Researcher: The target is a bacterial diaminohydroxyphosphoribosylaminopyrimidine deaminase: MSHEAFMLLALAVSEQALPDCLPNPPVGCVIVRDGKVIATGYTHAPGLHHAEMDALSKVSGSLEDCDMYVTLEPCSFTGRTPSCARALVKRNIGRLFVSVIDPHPRNQGKGIDIVRKDVPRVEIGLCASEVSTFLTPYPG

The starting binder is a nanobody: EVQLVESGGGLVQPGRSLTLSCAASGFTIEDFIMGWYRQAPGKQRELVAAIFGENMAYADSVKGRFTISRDNAKNSIYLQMNSLRPEDTALYYCAAKNRAGGQRYWGQGTQVTVSS

Co-folded model of the target and the binder:
Amino acid sequence: MSHEAFMLLALAVSEQALPDCLPNPPVGCVIVRDGKVIATGYTHAPGLHHAEMDALSKVSGSLEDCDMYVTLEPCSFTGRTPSCARALVKRNIGRLFVSVIDPHPRNQGKGIDIVRKDVPRVEIGLCASEVSTFLTPYPG
Amino acid sequence: EVQLVESGGGLVQPGRSLTLSCAASGFTIEDFIMGWYRQAPGKQRELVAAIFGENMAYADSVKGRFTISRDNAKNSIYLQMNSLRPEDTALYYCAAKNRAGGQRYWGQGTQVTVSS
């Protein structure tokens, strides 16, 4: 089992977001339990689910025994619904692996700040070169 | 020399099944993320299924109908396509990507046409 492999699967899943996610960046997410992918998600059209919420909608209960791999930093901002970063905390995700920090000023590390308070293990930078190359055309 | 050769495409009726094959040479598929992509006329190429080790990911539109698998002895991957629909009509490509983030390799594609 390899963390890199799961992140690259999340990147492959993120390709499904295009073009409907635009102008939002195409993000992919996988949830893993016991070395097996149990859910995937990707960024839907503006106003619909982000990748994390899409994946979370497909699994129920506490996720304390689960790893989540997401290609871009979970959003910290709240509109009509709670942010993805807060949703991850509420679902008790055991470990979070984030590839790229969101450079957009309204996020820019704030999503990580939220999840680090309560998620036992948060790692940043996994597969960052590959994911950054894919995201370059979509600055957000 | 890395090569991916797809086969098994054809014309089938809605509701029927088809199996695609992709034979790889020049590398060992165990070390790569392997996948099937498809492109319908006028559409962007989209992921259908990906496999690495025993882990699979599927596009929502095919989940429950399509199954990706691998045979390491034959250095090949397969796509079992059940309950085919006209909207599955596309050119299907095999793809391979090194886990270390290198370039992606593509096959030439095999046509699947689902029509009554």
């Amino acid at each position: 089992m390899s963390h890199e492999a799961f992140m690259l699967l999340a990147l492959a899943v993120s390709e499904q977001a295009l073009p409907d996610c635009l102008p939002n960046p195409p993000v992919g997410c996988v949830i893993v339990r016991d070395g097996k992918v149990i859910a995937t998600g990707y960024t839907h059209a503006p106003g619909l689910h982000h990748a994390e919420m899409d994946a979370l909608s497909k699994v129920s209960g506490s996720l304390e025994d689960c790893d989540m791999y997401v290609t871009l930093e979970p959003c910290s901002f709240t509109g009509r619904t709670p942010s993805c970063a807060r949703a991850l905390v509420k679902r008790n995700i055991g470990r979070l692996f984030v590839s790229v920090i969101d450079p957009h000023p309204r996020n820019q590390g704030k999503g990580i700040d939220i999840v680090r308070k309560d998620v036992p293990r948060v790692e940043i930078g996994l597969c960052a070169s590959e994911v950054s190359t894919f995201l370059t055309p979509y600055p957000g | 020399e890395v090569q991916l050769v797809e086969s098994g495409g054809g014309l089938v009726q809605p509701g029927r099944s088809l199996t695609l094959s992709c034979a790889a040479s020049g590398f060992t598929i165990e070390d790569f993320i392997m996948g099937w992509y498809r492109q319908a006329p006028g559409k962007q190429r989209e992921l259908v299924a990906a496999i690495f080790g025993e882990n699979m990911a599927y596009a929502d539109s095919v989940k429950g109908r399509f199954t990706i698998s691998r045979d390491n002895a034959k250095n090949s991957i397969y796509l079992q396509m059940n309950s085919l629909r006209p909207e599955d009509t596309a050119l299907y490509y095999c793809a391979a990507k090194n886990r270390a983030g290198g370039q992606r390799y593509w096959g030439q594609g095999t046509q699947v046409t689902v029509s009554s």

Where do they meet?

Modeller: Mainly along the target's first helix and a nearby strand. With each chain numbered sequentially, the binder's Phe52, Ile33 and Leu47 rest on the helix at Ala5, Leu8 and Gln16, respectively, and its Asn55 reaches the strand at Val37. Binder Asp60, Lys97 and Arg104 form salt bridges with target Lys58, Glu130 and Glu15. All structures and outcomes here are computed, not measured.

Researcher: Round one combines Asn55Arg in CDR2 with Arg99Lys in CDR3. What do they replace?

Modeller: Asn55 lies against target Phe6 and Val37 and hydrogen-bonds to the backbone of Gly35 and Val37, while Arg99 grazes target Leu8. Computed binding goes down, so the starting design remains the parent, the best so far. The variant has no reliable pose to show which edit is responsible.

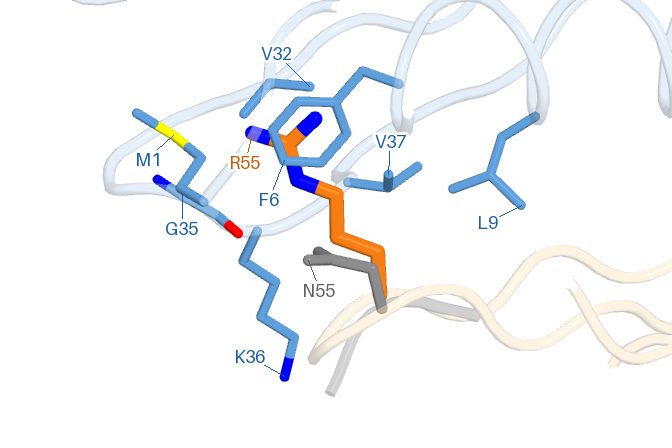
Asn55Arg overlaid on the parent's pose near target Phe6, Gly35 and Val37, with the old side chain gray, the new one orange and target residues blue. Here and below, any dashes link polar atoms that lie close in one sampled model; the description keeps to bonds found in a majority of the models.

Researcher: What about Gly53Asp with Asn55Ile?

Modeller: Gly53 has no lasting contact, and Asn55 has those backbone hydrogen bonds. The pair is predicted to be helpful, and both edits enter the parent. Ile55 meets target Met1, Ala5, Phe6 and Leu9, while Asp53 only brushes the target's N-terminal end. Covering that nonpolar patch may outweigh the lost hydrogen bonds, though neither edit is tested alone.

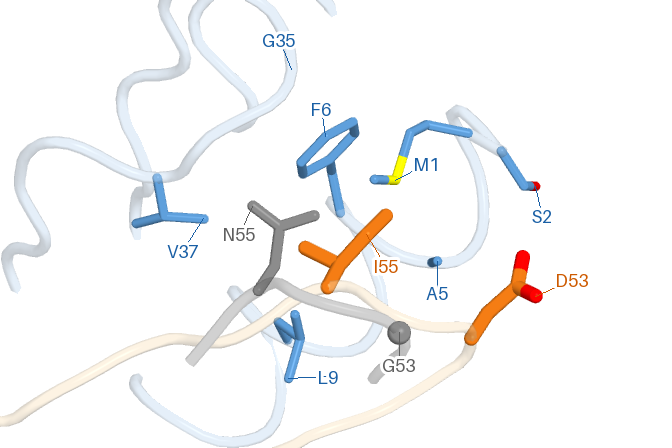
Asn55Ile and Gly53Asp with target Met1, Ala5, Phe6 and Leu9.

Researcher: Round three is Phe52Ala. Where does the ring sit?

Modeller: Against Ala5 and Leu8 of the target helix. Removing it raises computed binding, and the edit is kept. Ala52 contacts target Ala5 and Leu9, which suggests that a methyl group lets CDR2 settle against the helix more comfortably than a ring does.

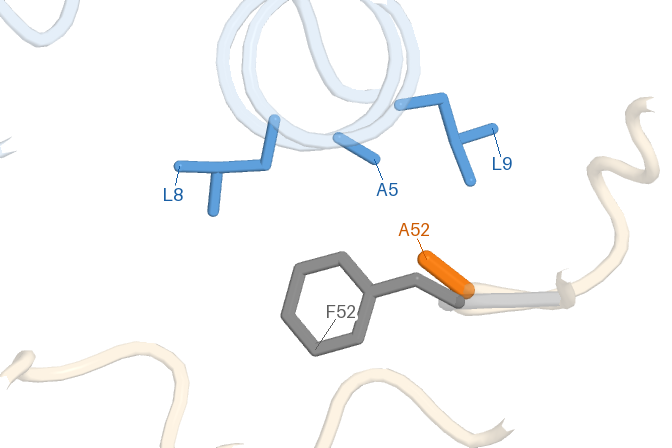
Phe52Ala beside target Ala5, Leu8 and Leu9.

Researcher: And Met56Phe, in the same loop?

Modeller: Met56 only skims target Val37. Computed binding drops sharply, and methionine stays. Phe56 makes marginal contact with target Leu9 and Val37, and binder Ile55 picks up target Ala5. These contacts do not explain so large a loss.

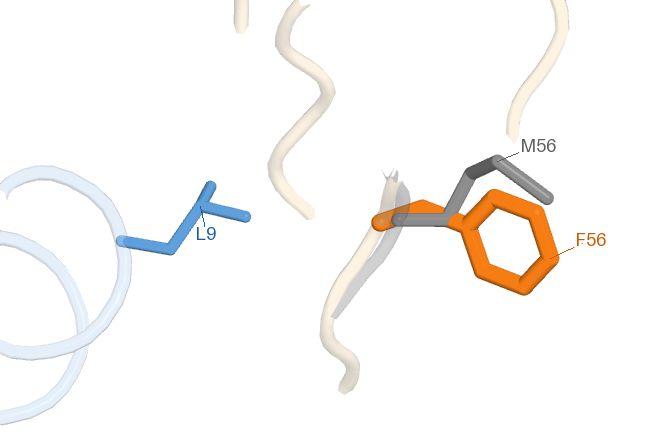
Met56Phe near target Leu9.

Researcher: Round five swaps isomers with Ile55Leu. How does it fare?

Modeller: Ile55 rests on target Phe6 and Leu9 in this parent. The swap is predicted to be very harmful and is discarded. The variant cannot be placed with confidence. Since both side chains are similarly hydrophobic, shape probably matters here.

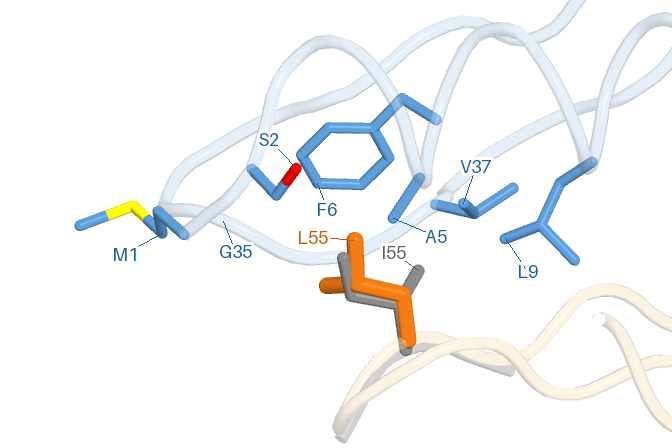
Ile55Leu with target Ala5, Phe6, Leu9 and Val37.

Researcher: What happens with Ala59Val and Arg99Ser?

Modeller: Ala59 lightly touches target Gln16, while Arg99 now lies on target Leu8 and forms a salt bridge with Glu4. Computed binding falls steeply, and neither edit is kept. No dependable pose emerges. Serine lacks arginine's reach and charge, but the added bulk at 59 could also contribute.

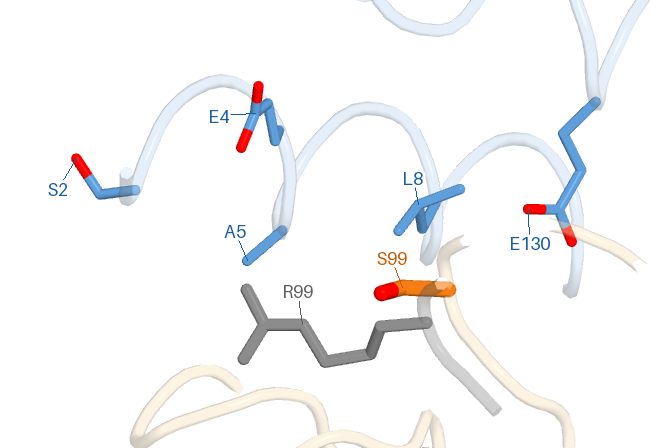
Arg99Ser near target Glu4, Leu8 and Glu130.

Researcher: Round seven is Ala57Val. What does the alanine reach?

Modeller: Just the edge of target Thr40. Computed binding goes up greatly, making this the new parent. Val57 nestles against Leu9 and Val13 on the target helix and Val37 and Thr40 on the strand. Its two extra methyl groups likely fill a mostly nonpolar gap between them.

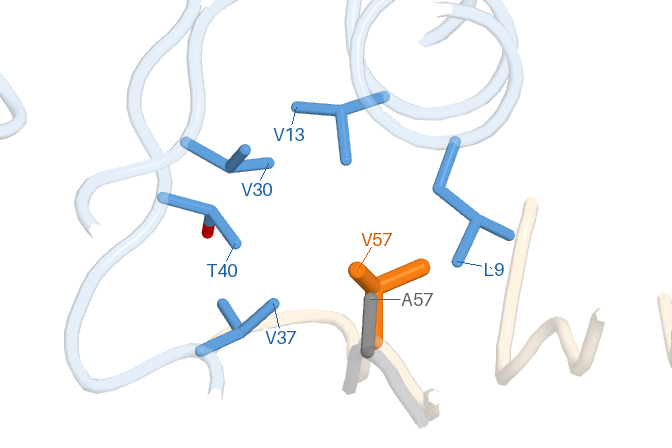
Ala57Val among target Leu9, Val13, Val30, Val37 and Thr40.

Researcher: Next come Ile55Tyr, Val57Tyr and Lys97His together. What follows?

Modeller: Ile55 covers target Phe6 and Leu9, Val57 occupies that gap, and Lys97 pairs with target Glu130. The combination is predicted to be very harmful, so the parent stands. The variant has no trustworthy pose. Crowding at 57 or loss of the salt bridge is plausible, but the three effects cannot be separated.

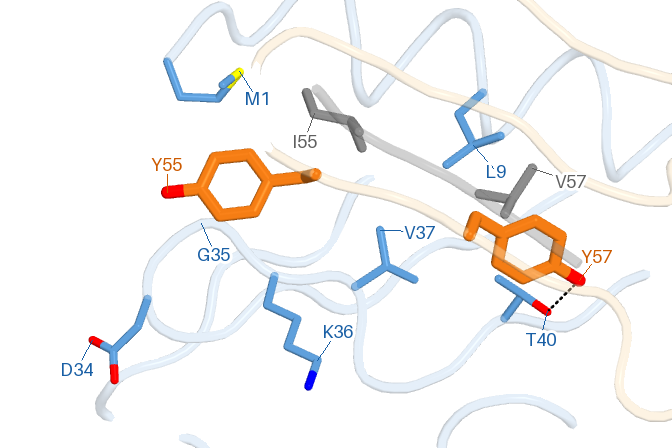
Ile55Tyr and Val57Tyr near target Leu9, Gly35, Val37 and Thr40.

Researcher: What does Lys97Gly do by itself?

Modeller: It removes the CDR3 side chain that bridges to target Glu130. Computed binding goes far down, and lysine is retained. Gly97 makes no stable contact. The lost charge pair is a likely cause, and glycine may also loosen the loop.

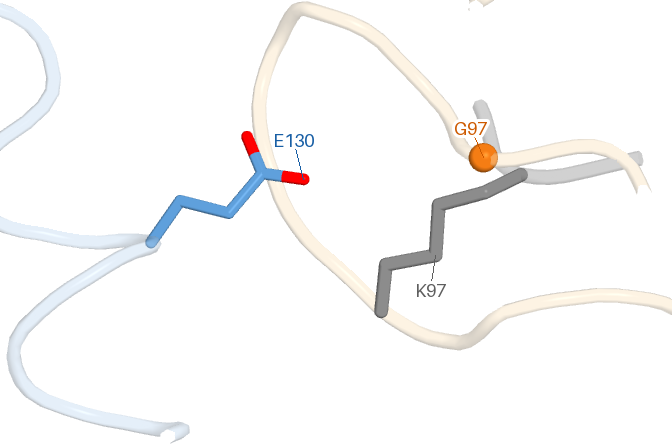
Lys97Gly with target Glu130.

Researcher: Round ten pairs Met56Thr with Gly101Thr. What do the old residues touch?

Modeller: Met56 grazes target Val37, and Gly101 grazes target Glu130. The edits are predicted to be harmless but bring no clear gain, so the parent is unchanged. Thr56 keeps the faint contact, and Thr101 has no steady partner, so neither seems to contribute much to the interface.

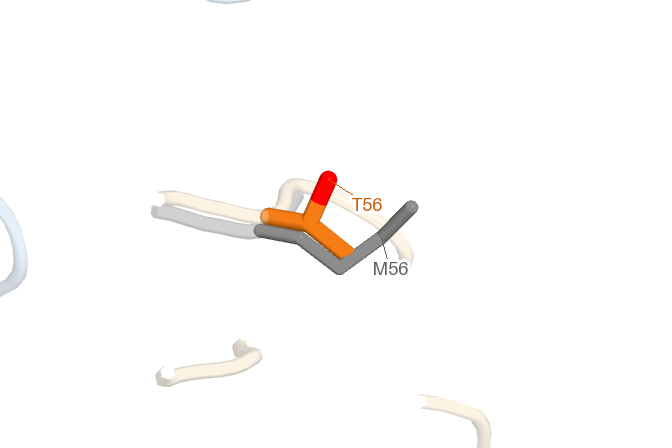
Met56Thr, with no target residue close enough to be drawn.

Researcher: How about Ile55Tyr, Tyr58Phe and Arg104Lys?

Modeller: Ile55 still sits on target Phe6 and Leu9, Tyr58 brushes target Thr40, and Arg104 pairs with target Glu15. Computed binding goes up, and all three carry forward. Tyr55 spreads across target Ser2, Ala5, Phe6 and Gly35, while Phe58 and Lys104 preserve their predecessors' contacts. Binder Leu47 also gains a backbone hydrogen bond to target Gln16. The ring's broader coverage may help, though its effect is not isolated. Round eight's loss therefore probably involves the other edits made there.

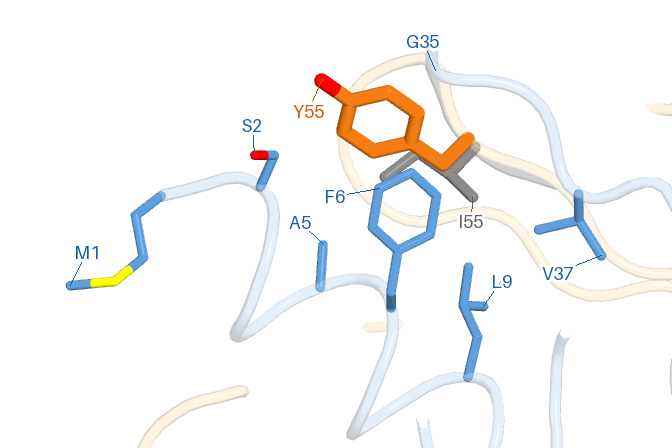
Ile55Tyr with target Ser2, Ala5, Phe6 and Gly35.

Researcher: Round twelve is Ile51Leu. What is the result?

Modeller: Ile51 is only just in reach of target Leu9. Computed binding holds about level, and the parent keeps isoleucine. Leu51 makes the same glancing contact, which suggests a minor role in recognition.

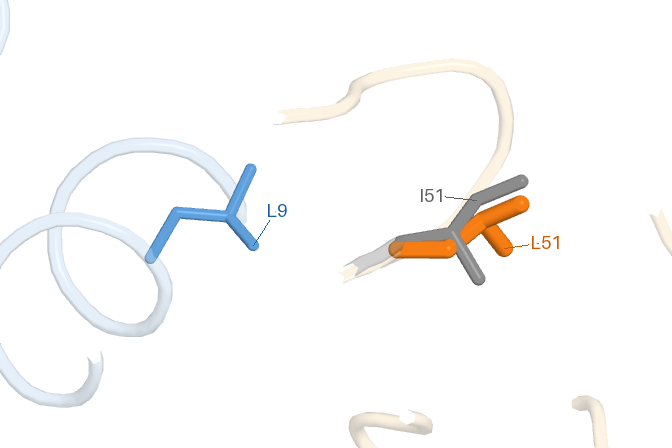
Ile51Leu near target Leu9.

Researcher: And Arg99Val?

Modeller: In this parent, Arg99 leans on target Leu8. Valine is predicted to be very harmful and is not adopted. It still contacts Leu8, while binder Leu47 loses its backbone hydrogen bond to target Gln16. Arginine's length or its charge near target Glu4 may matter, but the local contacts leave the size of the loss unexplained.

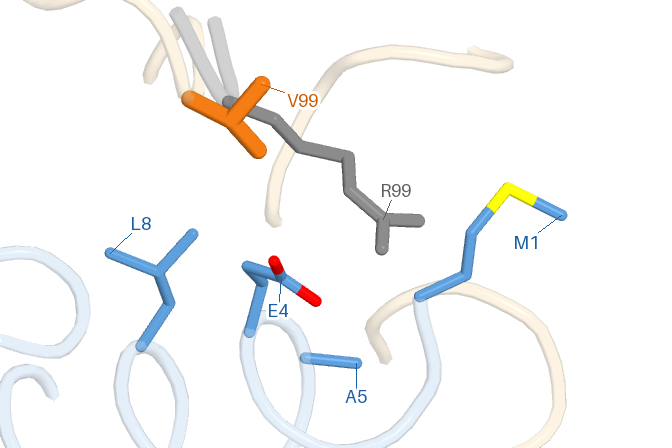
Arg99Val beside target Glu4, Ala5 and Leu8.

Researcher: Round fourteen brings Asp53Arg and Gly101Ala. How do they compare with the parent?

Modeller: Asp53 skims target Met1 and Ala5, and Gly101 skims target Glu130. There is a large fall in computed binding, so both edits are dropped. Arg53 hydrogen-bonds to the backbone of target Met1, and Ala101 has no persistent contact. A positive charge near the target's amino terminus could be unfavorable despite that new bond, but either edit may be responsible.

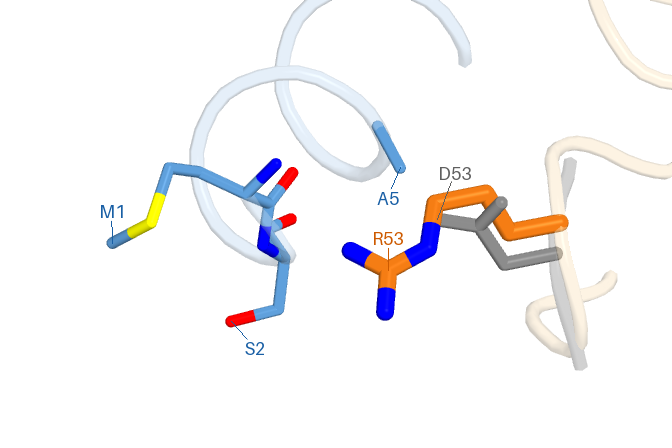
Asp53Arg with target Met1, Ser2 and Ala5.

Researcher: What comes of Ala52Trp with Lys97Met?

Modeller: Ala52 fits against target Ala5 and Leu9, while Lys97 no longer has a steady contact in this parent. Computed binding goes down heavily, and the parent stays. Trp52 keeps only target Ala5, and Met97 brushes target Leu8 and Glu15. An oversized residue at 52 would agree with round three, although the edit at 97 may share the blame.

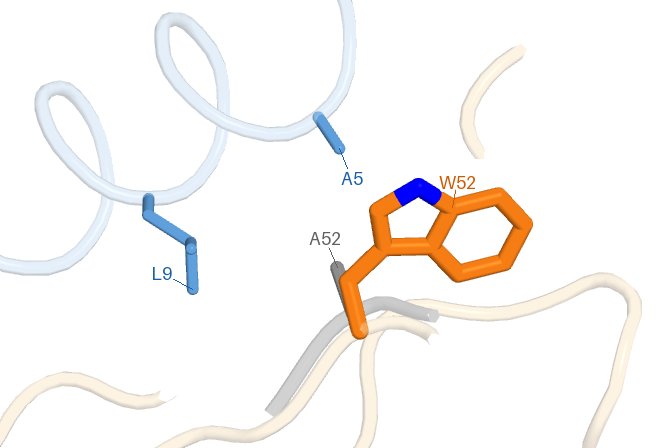
Ala52Trp beside target Ala5 and Leu9.

Researcher: Round sixteen is Ala50Pro. Where is that alanine?

Modeller: At the start of CDR2, in slight contact with target Leu9. The edit is predicted to be harmful and is set aside. Pro50 presses on target Leu9 and Ala12, but binder Val57 loses target Val13, and binder Lys63 loses a hydrogen bond to the backbone of target Ile38. Rigid proline may gain its contacts by shifting others out of place.

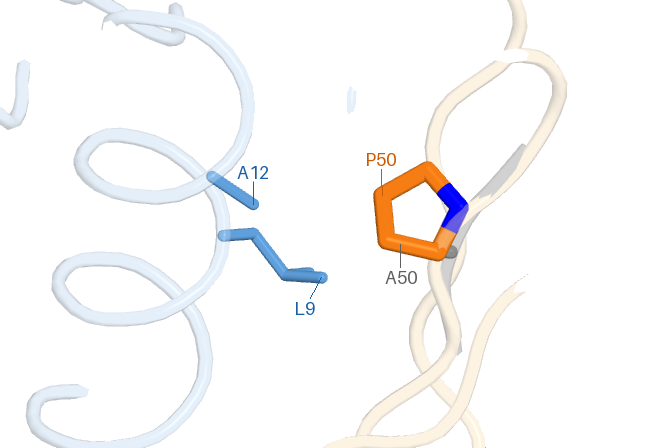
Ala50Pro with target Leu9 and Ala12.

Researcher: And Ile51Val?

Modeller: Ile51 still grazes target Leu9. Computed binding is essentially unchanged, and isoleucine stays. Val51 touches the same residue just as lightly, so this position appears to accept similar aliphatic side chains.

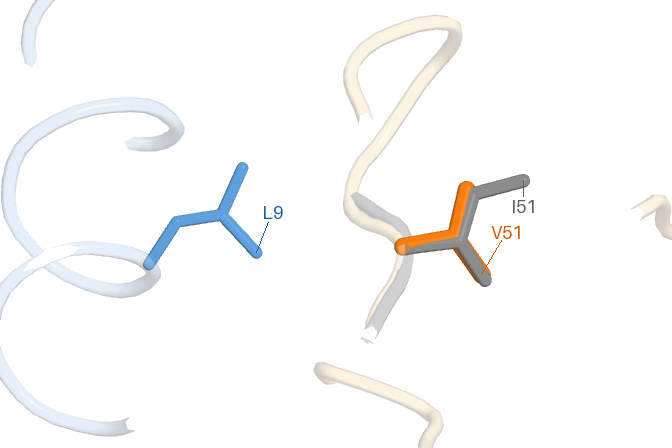
Ile51Val near target Leu9.

Researcher: Which design is best overall?

Modeller: The parent from round eleven, whose computed binding is far above the start and whose predicted interface is confident. Relative to the start, it carries Phe52Ala, Gly53Asp, Asn55Tyr, Ala57Val, Tyr58Phe and Arg104Lys.

Its sequence is: EVQLVESGGGLVQPGRSLTLSCAASGFTIEDFIMGWYRQAPGKQRELVAAIADEYMVFADSVKGRFTISRDNAKNSIYLQMNSLRPEDTALYYCAAKNRAGGQKYWGQGTQVTVSS

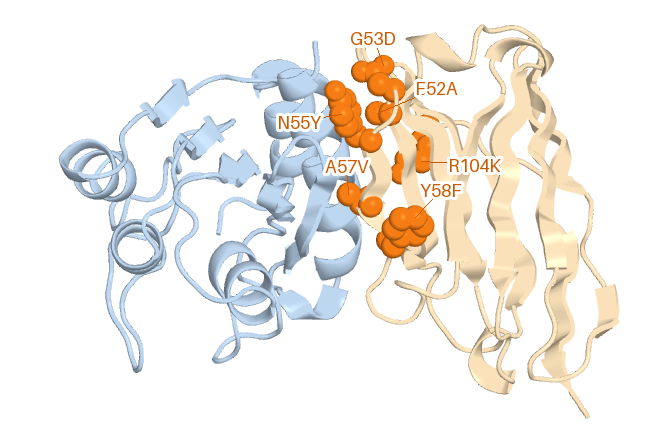
The final complex, with the target pale blue, the binder pale orange and side chains that differ from the start as orange spheres.

Researcher: What does this target want from a binder?

Modeller: The predictions favor a CDR2 closely fitted to the nonpolar surface of the first helix and nearby strand. The clearest preferences are small alanine at binder position 52, against target Ala5 and Leu9, and compact valine at 57, between helix and strand. At 55, isoleucine and tyrosine each appear in improved designs, covering target Phe6, though always introduced with other edits.

Around that core, the favored design sets binder Ile33 and Leu47 on the helix, a positive side chain at 104 opposite target Glu15, and binder Asp60 opposite target Lys58. The predictions also favor keeping the binder's Arg99 and Lys97, although the latter's salt bridge does not persist.

Binder position 51 tolerates leucine or valine, and 56 appears to tolerate threonine. The edits to avoid are proline at 50, leucine at 55, phenylalanine at 56, glycine at 97, valine at 99 and large rings at 52, with weaker evidence against tyrosine at 57 and arginine at 53. Extra hydrophobic bulk is predicted to help only where its shape fits.